# Design review: a nanobody against a Pseudoalteromonas HTH psq-type domain-containing protein

Target sequence: MLNNDPAFIEALKKISVHQLTITEASEQYHIPKRVLYKAARQQQVKQNKQKAYLIATQKRLQQSLRHVELELAGFS

Starting nanobody (VHH): QVQLQESGGGLVQAGGSLRLSCAVSGIFFRFANMYWYRQAPGKQRELVAIINTDGTTAYADSAKGRFTISRDNTKNTVYLQMDNLKPEDTAVYYCNALQGTTEYWGQGTQVTVSS

Predicted complex (target, then binder):
Amino acid sequence: MLNNDPAFIEALKKISVHQLTITEASEQYHIPKRVLYKAARQQQVKQNKQKAYLIATQKRLQQSLRHVELELAGFS
Amino acid sequence: QVQLQESGGGLVQAGGSLRLSCAVSGIFFRFANMYWYRQAPGKQRELVAIINTDGTTAYADSAKGRFTISRDNTKNTVYLQMDNLKPEDTAVYYCNALQGTTEYWGQGTQVTVSS
Repeated sequence: MLNNDPAFIEALKKISVHQLTITEASEQYHIPKRVLYKAARQQQVKQNKQKAYLIATQKRLQQSLRHVELELAGFS
Repeated sequence: QVQLQESGGGLVQAGGSLRLSCAVSGIFFRFANMYWYRQAPGKQRELVAIINTDGTTAYADSAKGRFTISRDNTKNTVYLQMDNLKPEDTAVYYCNALQGTTEYWGQGTQVTVSS
């Protein structure tokens, strides 16, 4: 639980969904730009890893589905 | 199609309680961070409570000690238990979801606290 401040959490959310730039969030929530930039980059790296994991999982599931379909085709 | 449907609003006397619900469909609910916001007439929409995917929570100062956010991943529903309500809690309460970088909003439910 690094930062439980709801203002900080909300600022990062608004940046992540492109509602606010880092500059706008810094002004609105009174958080230094360097702090927001560092946190936003860390969040983006985490999100990119999650997306890559999900893509890889999707491909594995598609392969498994194809295998099952081939086995089922062997039954009449 | 993503839908967030709030319910449980209404008229209540000061000191009373309400439980808001938000039913979510069309996304993987357990991977969404969930938020409650509120907007009183003539004011900006403000954050009330946060519940993350891991169940951790955060509250605005105005909600601490009186409101409790919770989630039920089997029912795809987030809740806001509001106790010891005050007239200044009168607002439209909005459910909000963040999955990845995509944000979704409910239509809102009216909460009116009479003195």

The site is a mostly helical surface of the HTH psq-type domain-containing protein, of which this sequence may be a single domain. At the start, target Lys13 lies against binder Tyr35 and Leu98, hydrogen bonds with binder Tyr37 and Asn96, and forms a salt bridge with binder Glu103. Nearby, binder Tyr37 hydrogen bonds with target Glu10, while binder Leu47 and Ile50 together cover target Pro6, Ile9 and Glu10.

All structures and binding outcomes here come from computation, and none has been measured. Numbering runs sequentially along each chain and follows no antibody scheme. Residues belong to the binder unless marked as the target's. Each trial changes the parent sequence, meaning the best design so far, and is judged against it.

## Trial 1

When Ile50 to Pro and Tyr59 to Ser are applied, predicted contact with the target strengthens. In CDR2, Pro50 keeps target Ile9 but gives up target Pro6, which either residue at 59 only grazes. Farther off, Phe28 gains target Leu54, Phe31 gains target Tyr53, and Thr53 forms a hydrogen bond with target Lys46. This trial alone cannot divide the credit, and both changes enter the parent sequence.

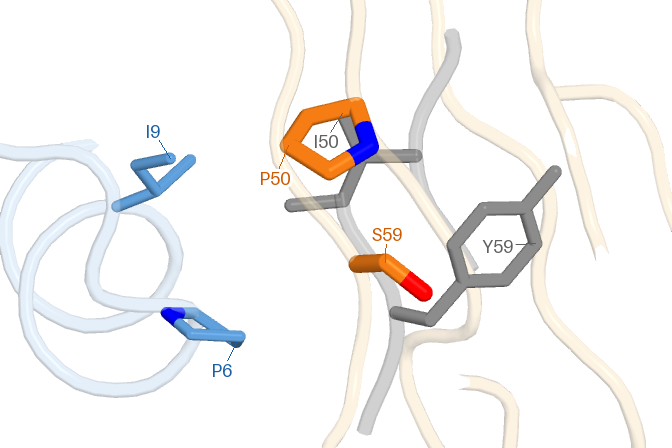
Ile50 to Pro and Tyr59 to Ser beside target Pro6 and Ile9, with old side chains gray, new ones orange and target residues blue. Only one of the repeated predictions is pictured each time, with dashes for its possible hydrogen bonds; the discussion ignores those that don't recur across predictions.

## Trial 2

With Phe28 changed to Tyr, computed affinity roughly matches that of the parent sequence. This CDR1 ring stays on target Leu54 but leaves target Tyr53, while Tyr37 gains packing against target Glu10. The added hydroxyl seems tolerated without benefit, and Phe28 stays.

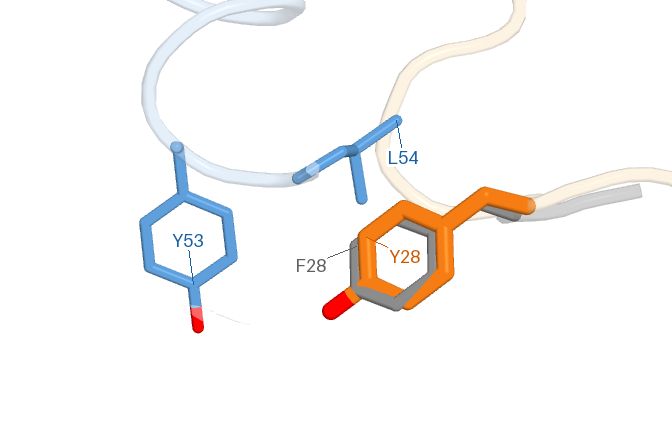
Phe28 to Tyr, with target Tyr53 and Leu54.

## Trial 3

For the Ser59 to Asp variant, predicted binding affinity declines. Serine skims target Pro6, and aspartate only skims target Asn4 and Pro6. New packing appears elsewhere, between Tyr37 and target Glu10 and between Thr101 and target His18, so the contacts do not explain the decline. A negative charge may be unwelcome near a stretch carrying target Asp5 and Glu10.

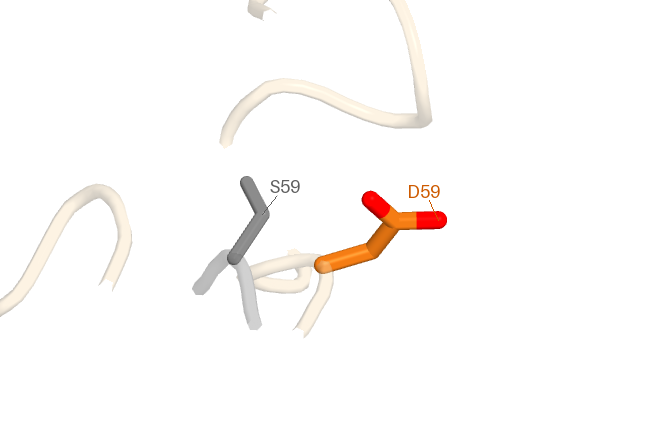
Ser59 to Asp, with no target residue close enough to draw.

## Trial 4

Provided Thr53 to Ser and Thr101 to Asn are present, the binder's hold on the target is expected to tighten. Ser53 preserves the CDR2 hydrogen bond to target Lys46. In CDR3, Thr101 rests against target Ser16, whereas Asn101 hydrogen bonds to that residue's backbone. Tyr37 also settles against target Glu10. The new bond is a plausible source of the gain, though neither change is isolated. Both are carried forward.

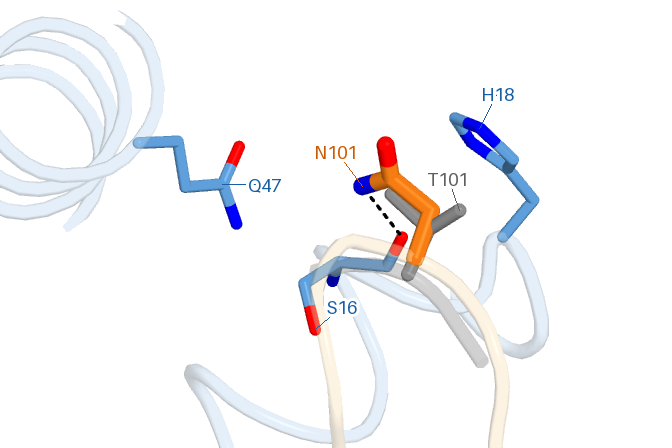
Thr101 to Asn, with target Ser16, His18 and Gln47.

## Trial 5

The Phe28 to Gly variant is predicted to bind less avidly than the parent sequence. The phenyl ring covers target Tyr53 and Leu54, but glycine makes no lasting contact. Hydrogen bonds from Arg30 to target Tyr53 and from Ser53 to target Lys46 also disappear. The ring probably both buries nonpolar surface and steadies the neighboring loops on this helix.

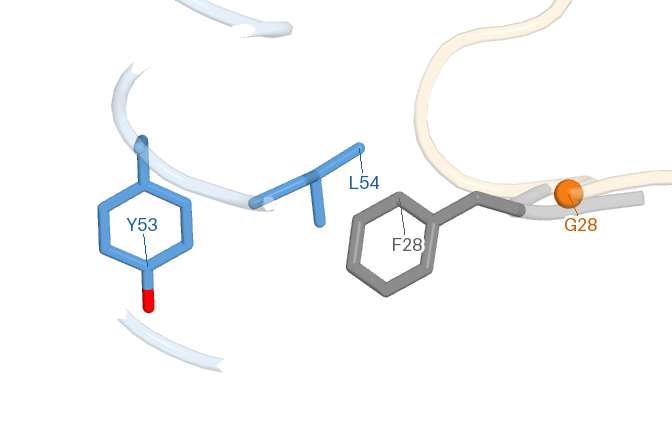
Phe28 to Gly, with target Tyr53 and Leu54.

## Trial 6

When Ser59 to Trp and Gly100 to Lys are applied, modelled contact with the target weakens. Trp59 merely brushes target Asn4. In CDR3, the backbone hydrogen bond from Gly100 to target Gln47 gives way to glancing contact with target Ser16 and Gln47. Asn101 loses its bond to target Ser16, and packing rearranges elsewhere. Lysine may disturb the loop, but either change could be responsible.

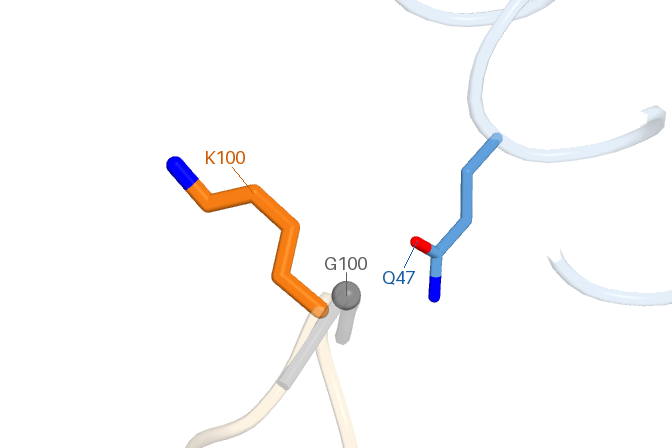
Gly100 to Lys, with target Gln47.

## Trial 7

With Asn96 changed to Ile, computed affinity falls far below that of the parent sequence. Asn96, in CDR3, accepts a hydrogen bond from target Lys13, which a branched hydrocarbon side chain cannot do. The variant has no reliable placement on the target, so its contacts are unknown. A likely cause is the loss of a polar partner for the enclosed lysine charge.

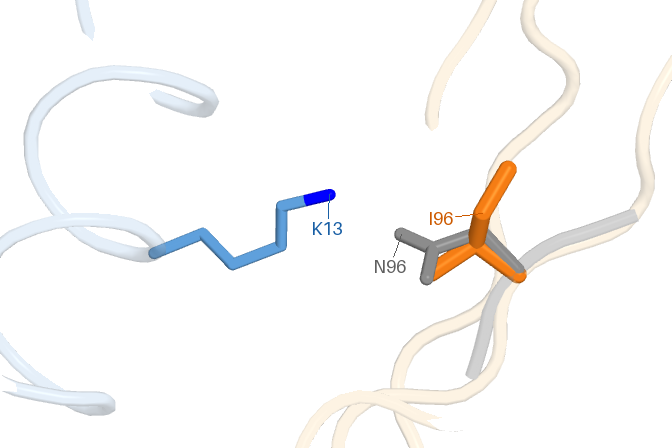
Asn96 to Ile, laid onto the parent's pose, with target Lys13.

## Trial 8

For the Ser53 to Asn variant, predicted binding affinity holds steady. The amide takes over the hydroxyl's hydrogen bond to target Lys46, suggesting that either small polar group can serve here. The parent sequence keeps Ser53.

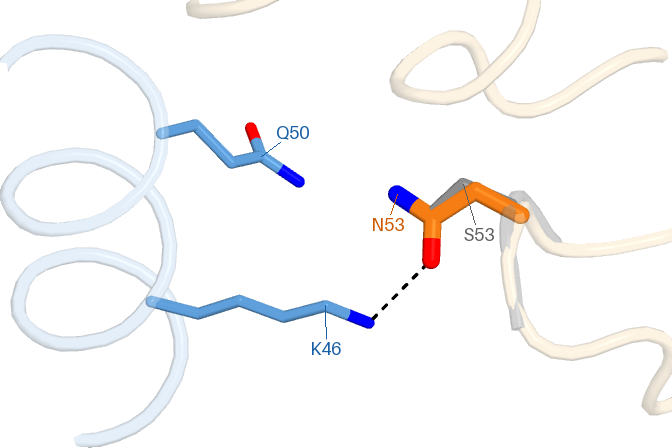
Ser53 to Asn, with target Lys46 and Gln50.

## Trial 9

Provided Tyr35 to His and Asn101 to Ser are present, the binder's hold is expected to loosen greatly. Ser101 still bonds to the backbone of target Ser16, but the smaller His35 in CDR1 scarcely reaches target Lys13. The binder shifts, parting Phe28 from target Tyr53, Leu47 from target Glu10 and Ala58 from target Pro6. Lost packing along the lysine is the likelier cause, although the changes are not separated.

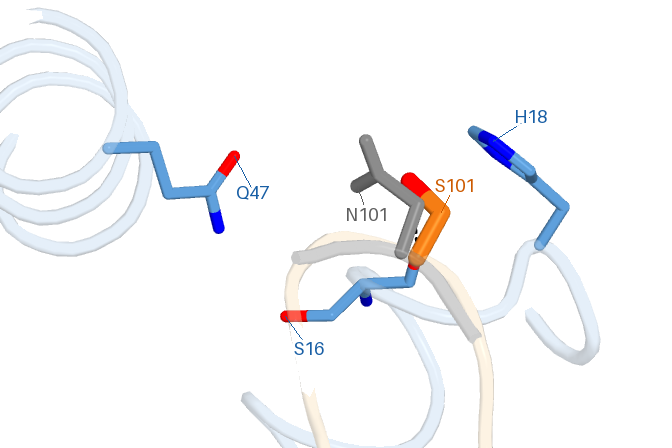
Asn101 to Ser, with target Ser16, His18 and Gln47.

## Trial 10

The variant with Tyr35 to Trp and Pro50 to Val is predicted to bind less avidly than the parent sequence. Trp35 still lies against target Lys13, and Val50 against target Ile9. Around them, Leu47 and Ala58 move onto target Ile9 from target Glu10 and Pro6 respectively, and Glu103 replaces Leu98 in packing against target Lys13. Extra bulk at either position may upset the fit.

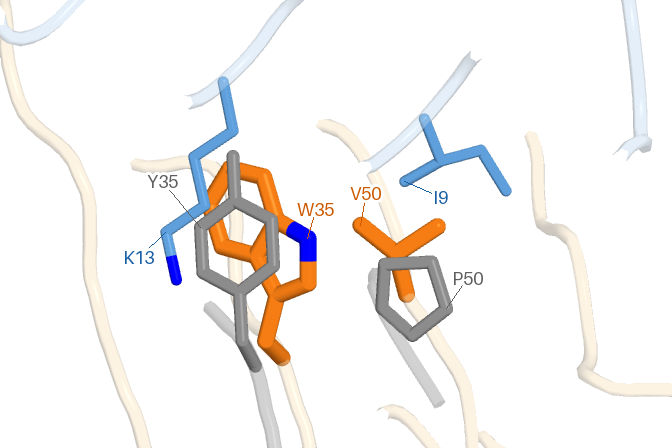
Tyr35 to Trp and Pro50 to Val, with target Ile9 and Lys13.

## Trial 11

When Phe31 to Leu and Asn101 to Trp are applied, predicted contact with the target weakens sharply. In CDR1, Leu31 keeps target Gln50 and Leu54 but loses target Tyr53, as does Phe28. Trp101 spreads over target Ser16, Gln44 and Gln47 at the cost of the hydrogen bond to the target backbone. Ser53 also loses target Lys46, and Ala58 loses target Pro6. Broader packing on polar residues apparently fails to offset these losses.

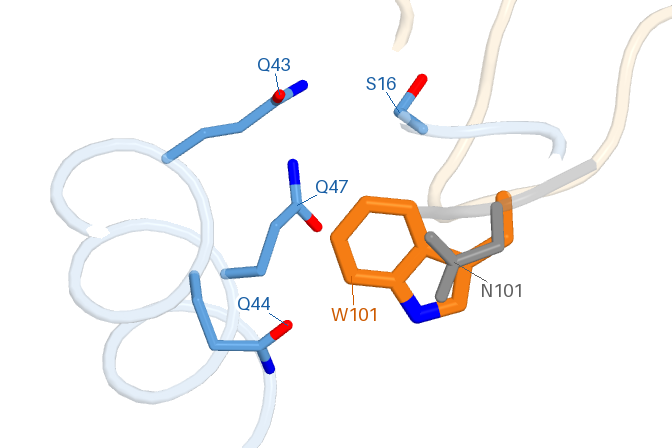
Asn101 to Trp, with target Ser16, Gln43, Gln44 and Gln47.

## Trial 12

With Phe31 to Leu alone, computed affinity decreases relative to the parent sequence. Leucine again meets target Gln50 and Leu54 but misses target Tyr53, and the bond from Ser53 to target Lys46 again breaks. The reach of the aromatic ring seems to matter. The decline is smaller than in trial 11, implying that Trp101 adds its own penalty there.

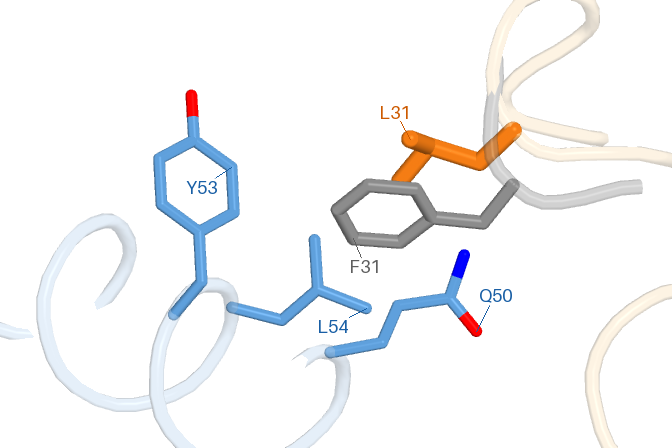
Phe31 to Leu, with target Gln50, Tyr53 and Leu54.

## Trial 13

For the variant with Phe28 to Asn and Ser59 to Ala, predicted binding affinity declines. Asn28 only grazes target Leu54, where phenylalanine covers both that residue and target Tyr53. Position 59 remains at the fringe of target Pro6. Losing the ring is a likely explanation, consistent with trial 5, but alanine may contribute.

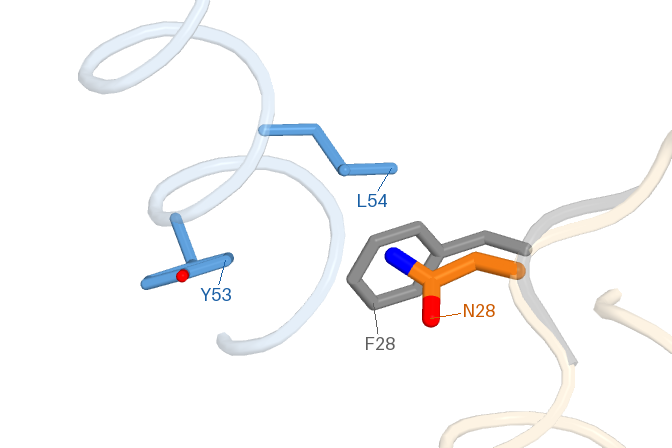
Phe28 to Asn, with target Tyr53 and Leu54.

## Trial 14

Provided Gly100 to Ala is present, the binder's hold is expected to stay about the same. Alanine trades the backbone hydrogen bond to target Gln47 for faint contact with target Ser16 and Gln47, and Arg30 loses its bond to target Tyr53. Neither bond therefore looks essential, and the loop seems to have room for a methyl group. Gly100 stays.

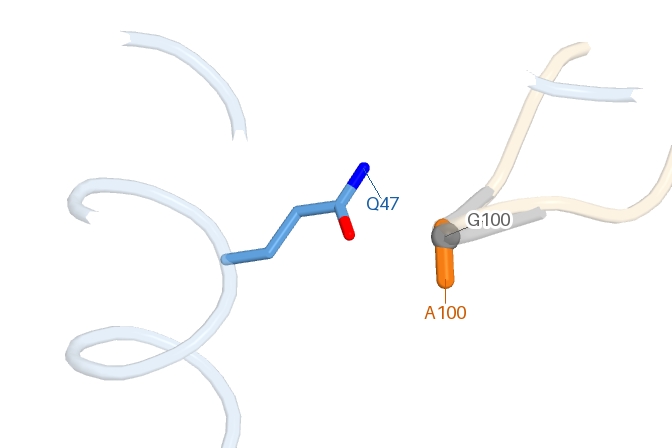
Gly100 to Ala, with target Gln47.

## Trial 15

The variant with Ser53 to Phe and Thr57 to Ser is predicted to bind less avidly than the parent sequence. Phe53 leans on target Gln50 but has no polar group to offer target Lys46, and both Phe28 and Arg30 lose target Tyr53. Either residue at 57, also in CDR2, hardly meets target Asn4. The contacts point toward the bulky ring at 53 without proving it responsible.

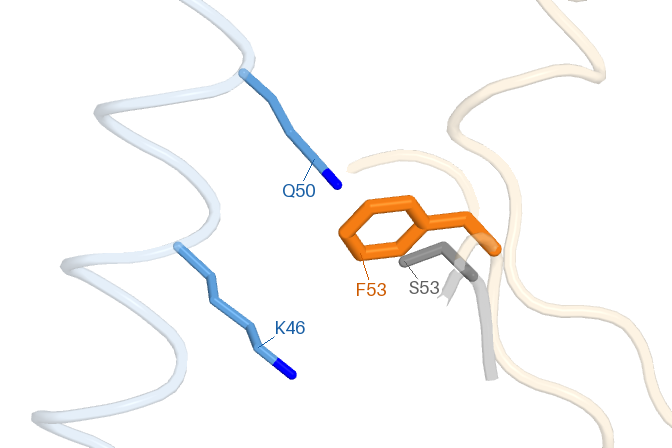
Ser53 to Phe, with target Lys46 and Gln50.

## Trial 16

When Pro50 to Ile is applied, modelled contact with the target weakens greatly. Restoring isoleucine recovers target Pro6 alongside target Ile9, yet Phe28 leaves target Tyr53 and Ser53 loses target Lys46. Asn101 switches its hydrogen bond from target Ser16 to target Gln47. This reversal isolates the value of Pro50, whose compact ring probably lets the loops seat better across the whole site.

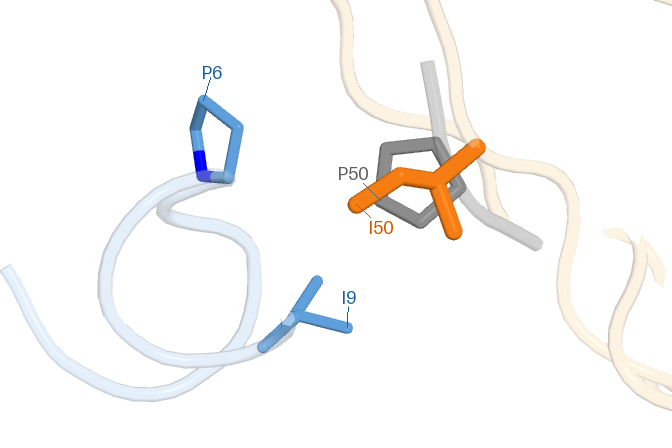
Pro50 to Ile, with target Pro6 and Ile9.

## Trial 17

With Asn96 to Tyr and Glu103 to Tyr on the binder, computed affinity drops far below that of the parent sequence. The original CDR3 residues give target Lys13 a hydrogen bond and a salt bridge, and no dependable bound arrangement emerges for the variant. The large rings plausibly crowd the lysine while removing its countercharge. Since changing Asn96 alone is very damaging in trial 7, the share due to Glu103 is unknown.

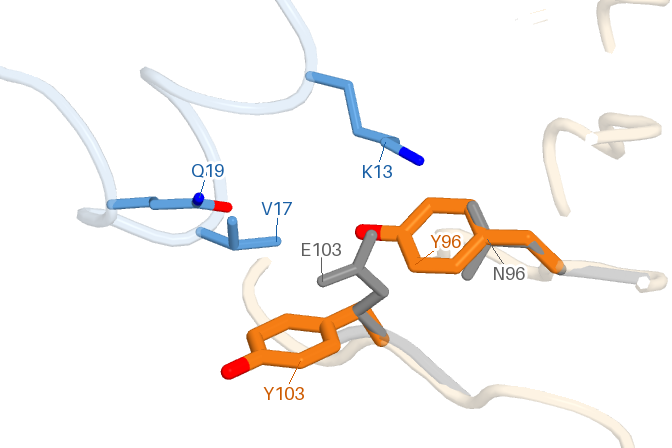
Asn96 to Tyr and Glu103 to Tyr, laid onto the parent's pose, with target Lys13, Val17 and Gln19.

## Trial 18

For the variant with Pro50 to Ala and Ser53 to Gln, predicted binding affinity holds steady. Ala50 keeps target Ile9, which Tyr35 now also meets, and the longer Gln53 bonds to target Gln50 instead of target Lys46. Glu103 gains packing on target Lys13, while Phe28 loses target Tyr53 and Ala58 loses target Pro6. Small size may be what matters at 50, though the changes could offset each other. Neither is kept.

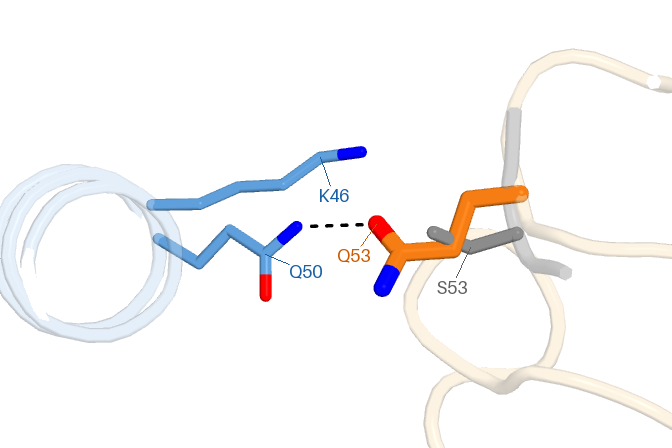
Ser53 to Gln, with target Lys46 and Gln50.

## Trial 19

Provided Ser59 to Tyr is present, the binder's hold on the target is expected to tighten. Tyrosine, like serine, only brushes target Pro6, so the contacts do not explain the gain. The change restores the starting residue and is kept. Together with trial 16, it suggests that Pro50 drives the improvement in trial 1.

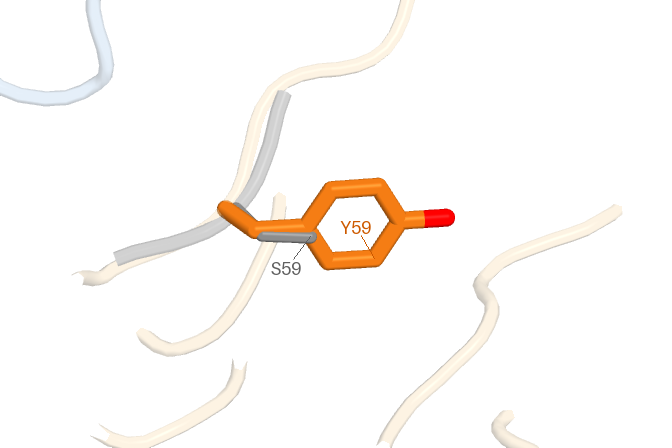
Ser59 to Tyr, with no target residue close enough to draw.

## The best design

Final sequence: QVQLQESGGGLVQAGGSLRLSCAVSGIFFRFANMYWYRQAPGKQRELVAPINSDGTTAYADSAKGRFTISRDNTKNTVYLQMDNLKPEDTAVYYCNALQGNTEYWGQGTQVTVSS

This design differs from the start by Ile50 to Pro, Thr53 to Ser and Thr101 to Asn. Its predicted binding is far better than the starting nanobody's, and confidence in its modelled interface is moderate.

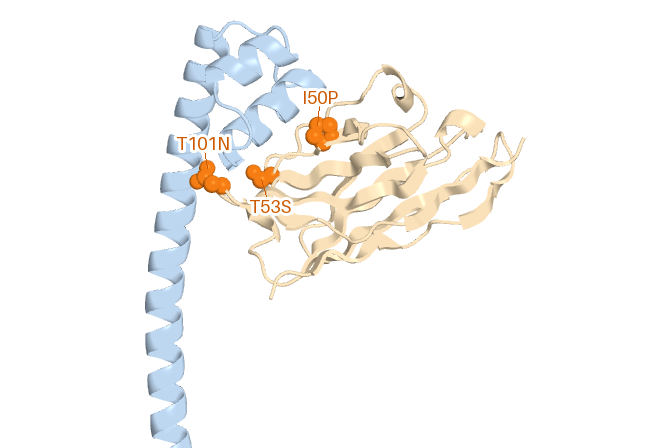
The final complex, with the target pale blue, the binder pale orange and side chains that differ from the start as orange spheres.

## What this target wants from a binder

The predictions favor enclosing target Lys13, with Tyr35 and Leu98 packed against it and Tyr37, Asn96 and Glu103 as polar partners. Framework residues Tyr37 and Leu47 extend this patch over target Glu10, and Leu47 also covers target Pro6. Beside target Ile9, they favor a compact residue at 50, with proline the best supported.

On the helix bearing target Tyr53 and Leu54, the predictions favor aromatic rings at 28 and 31, plus a polar side chain at 53 that can reach target Lys46 or Gln50. In CDR3, they favor glycine or alanine at 100 and a modest polar residue, such as asparagine, at 101 for the backbone of target Ser16. Tyrosine is preferred at 59 for reasons the contacts leave open.

The clearest changes to avoid, each tested alone, are isoleucine at 96 or 50, glycine at 28, leucine at 31 and aspartate at 59. Paired changes also caution against replacing Tyr35 or placing bulky residues at 53, 100 or 101. Throughout, the predictions favor side chains that keep the binder seated on both parts of the site, even when a larger one would touch more of the target locally.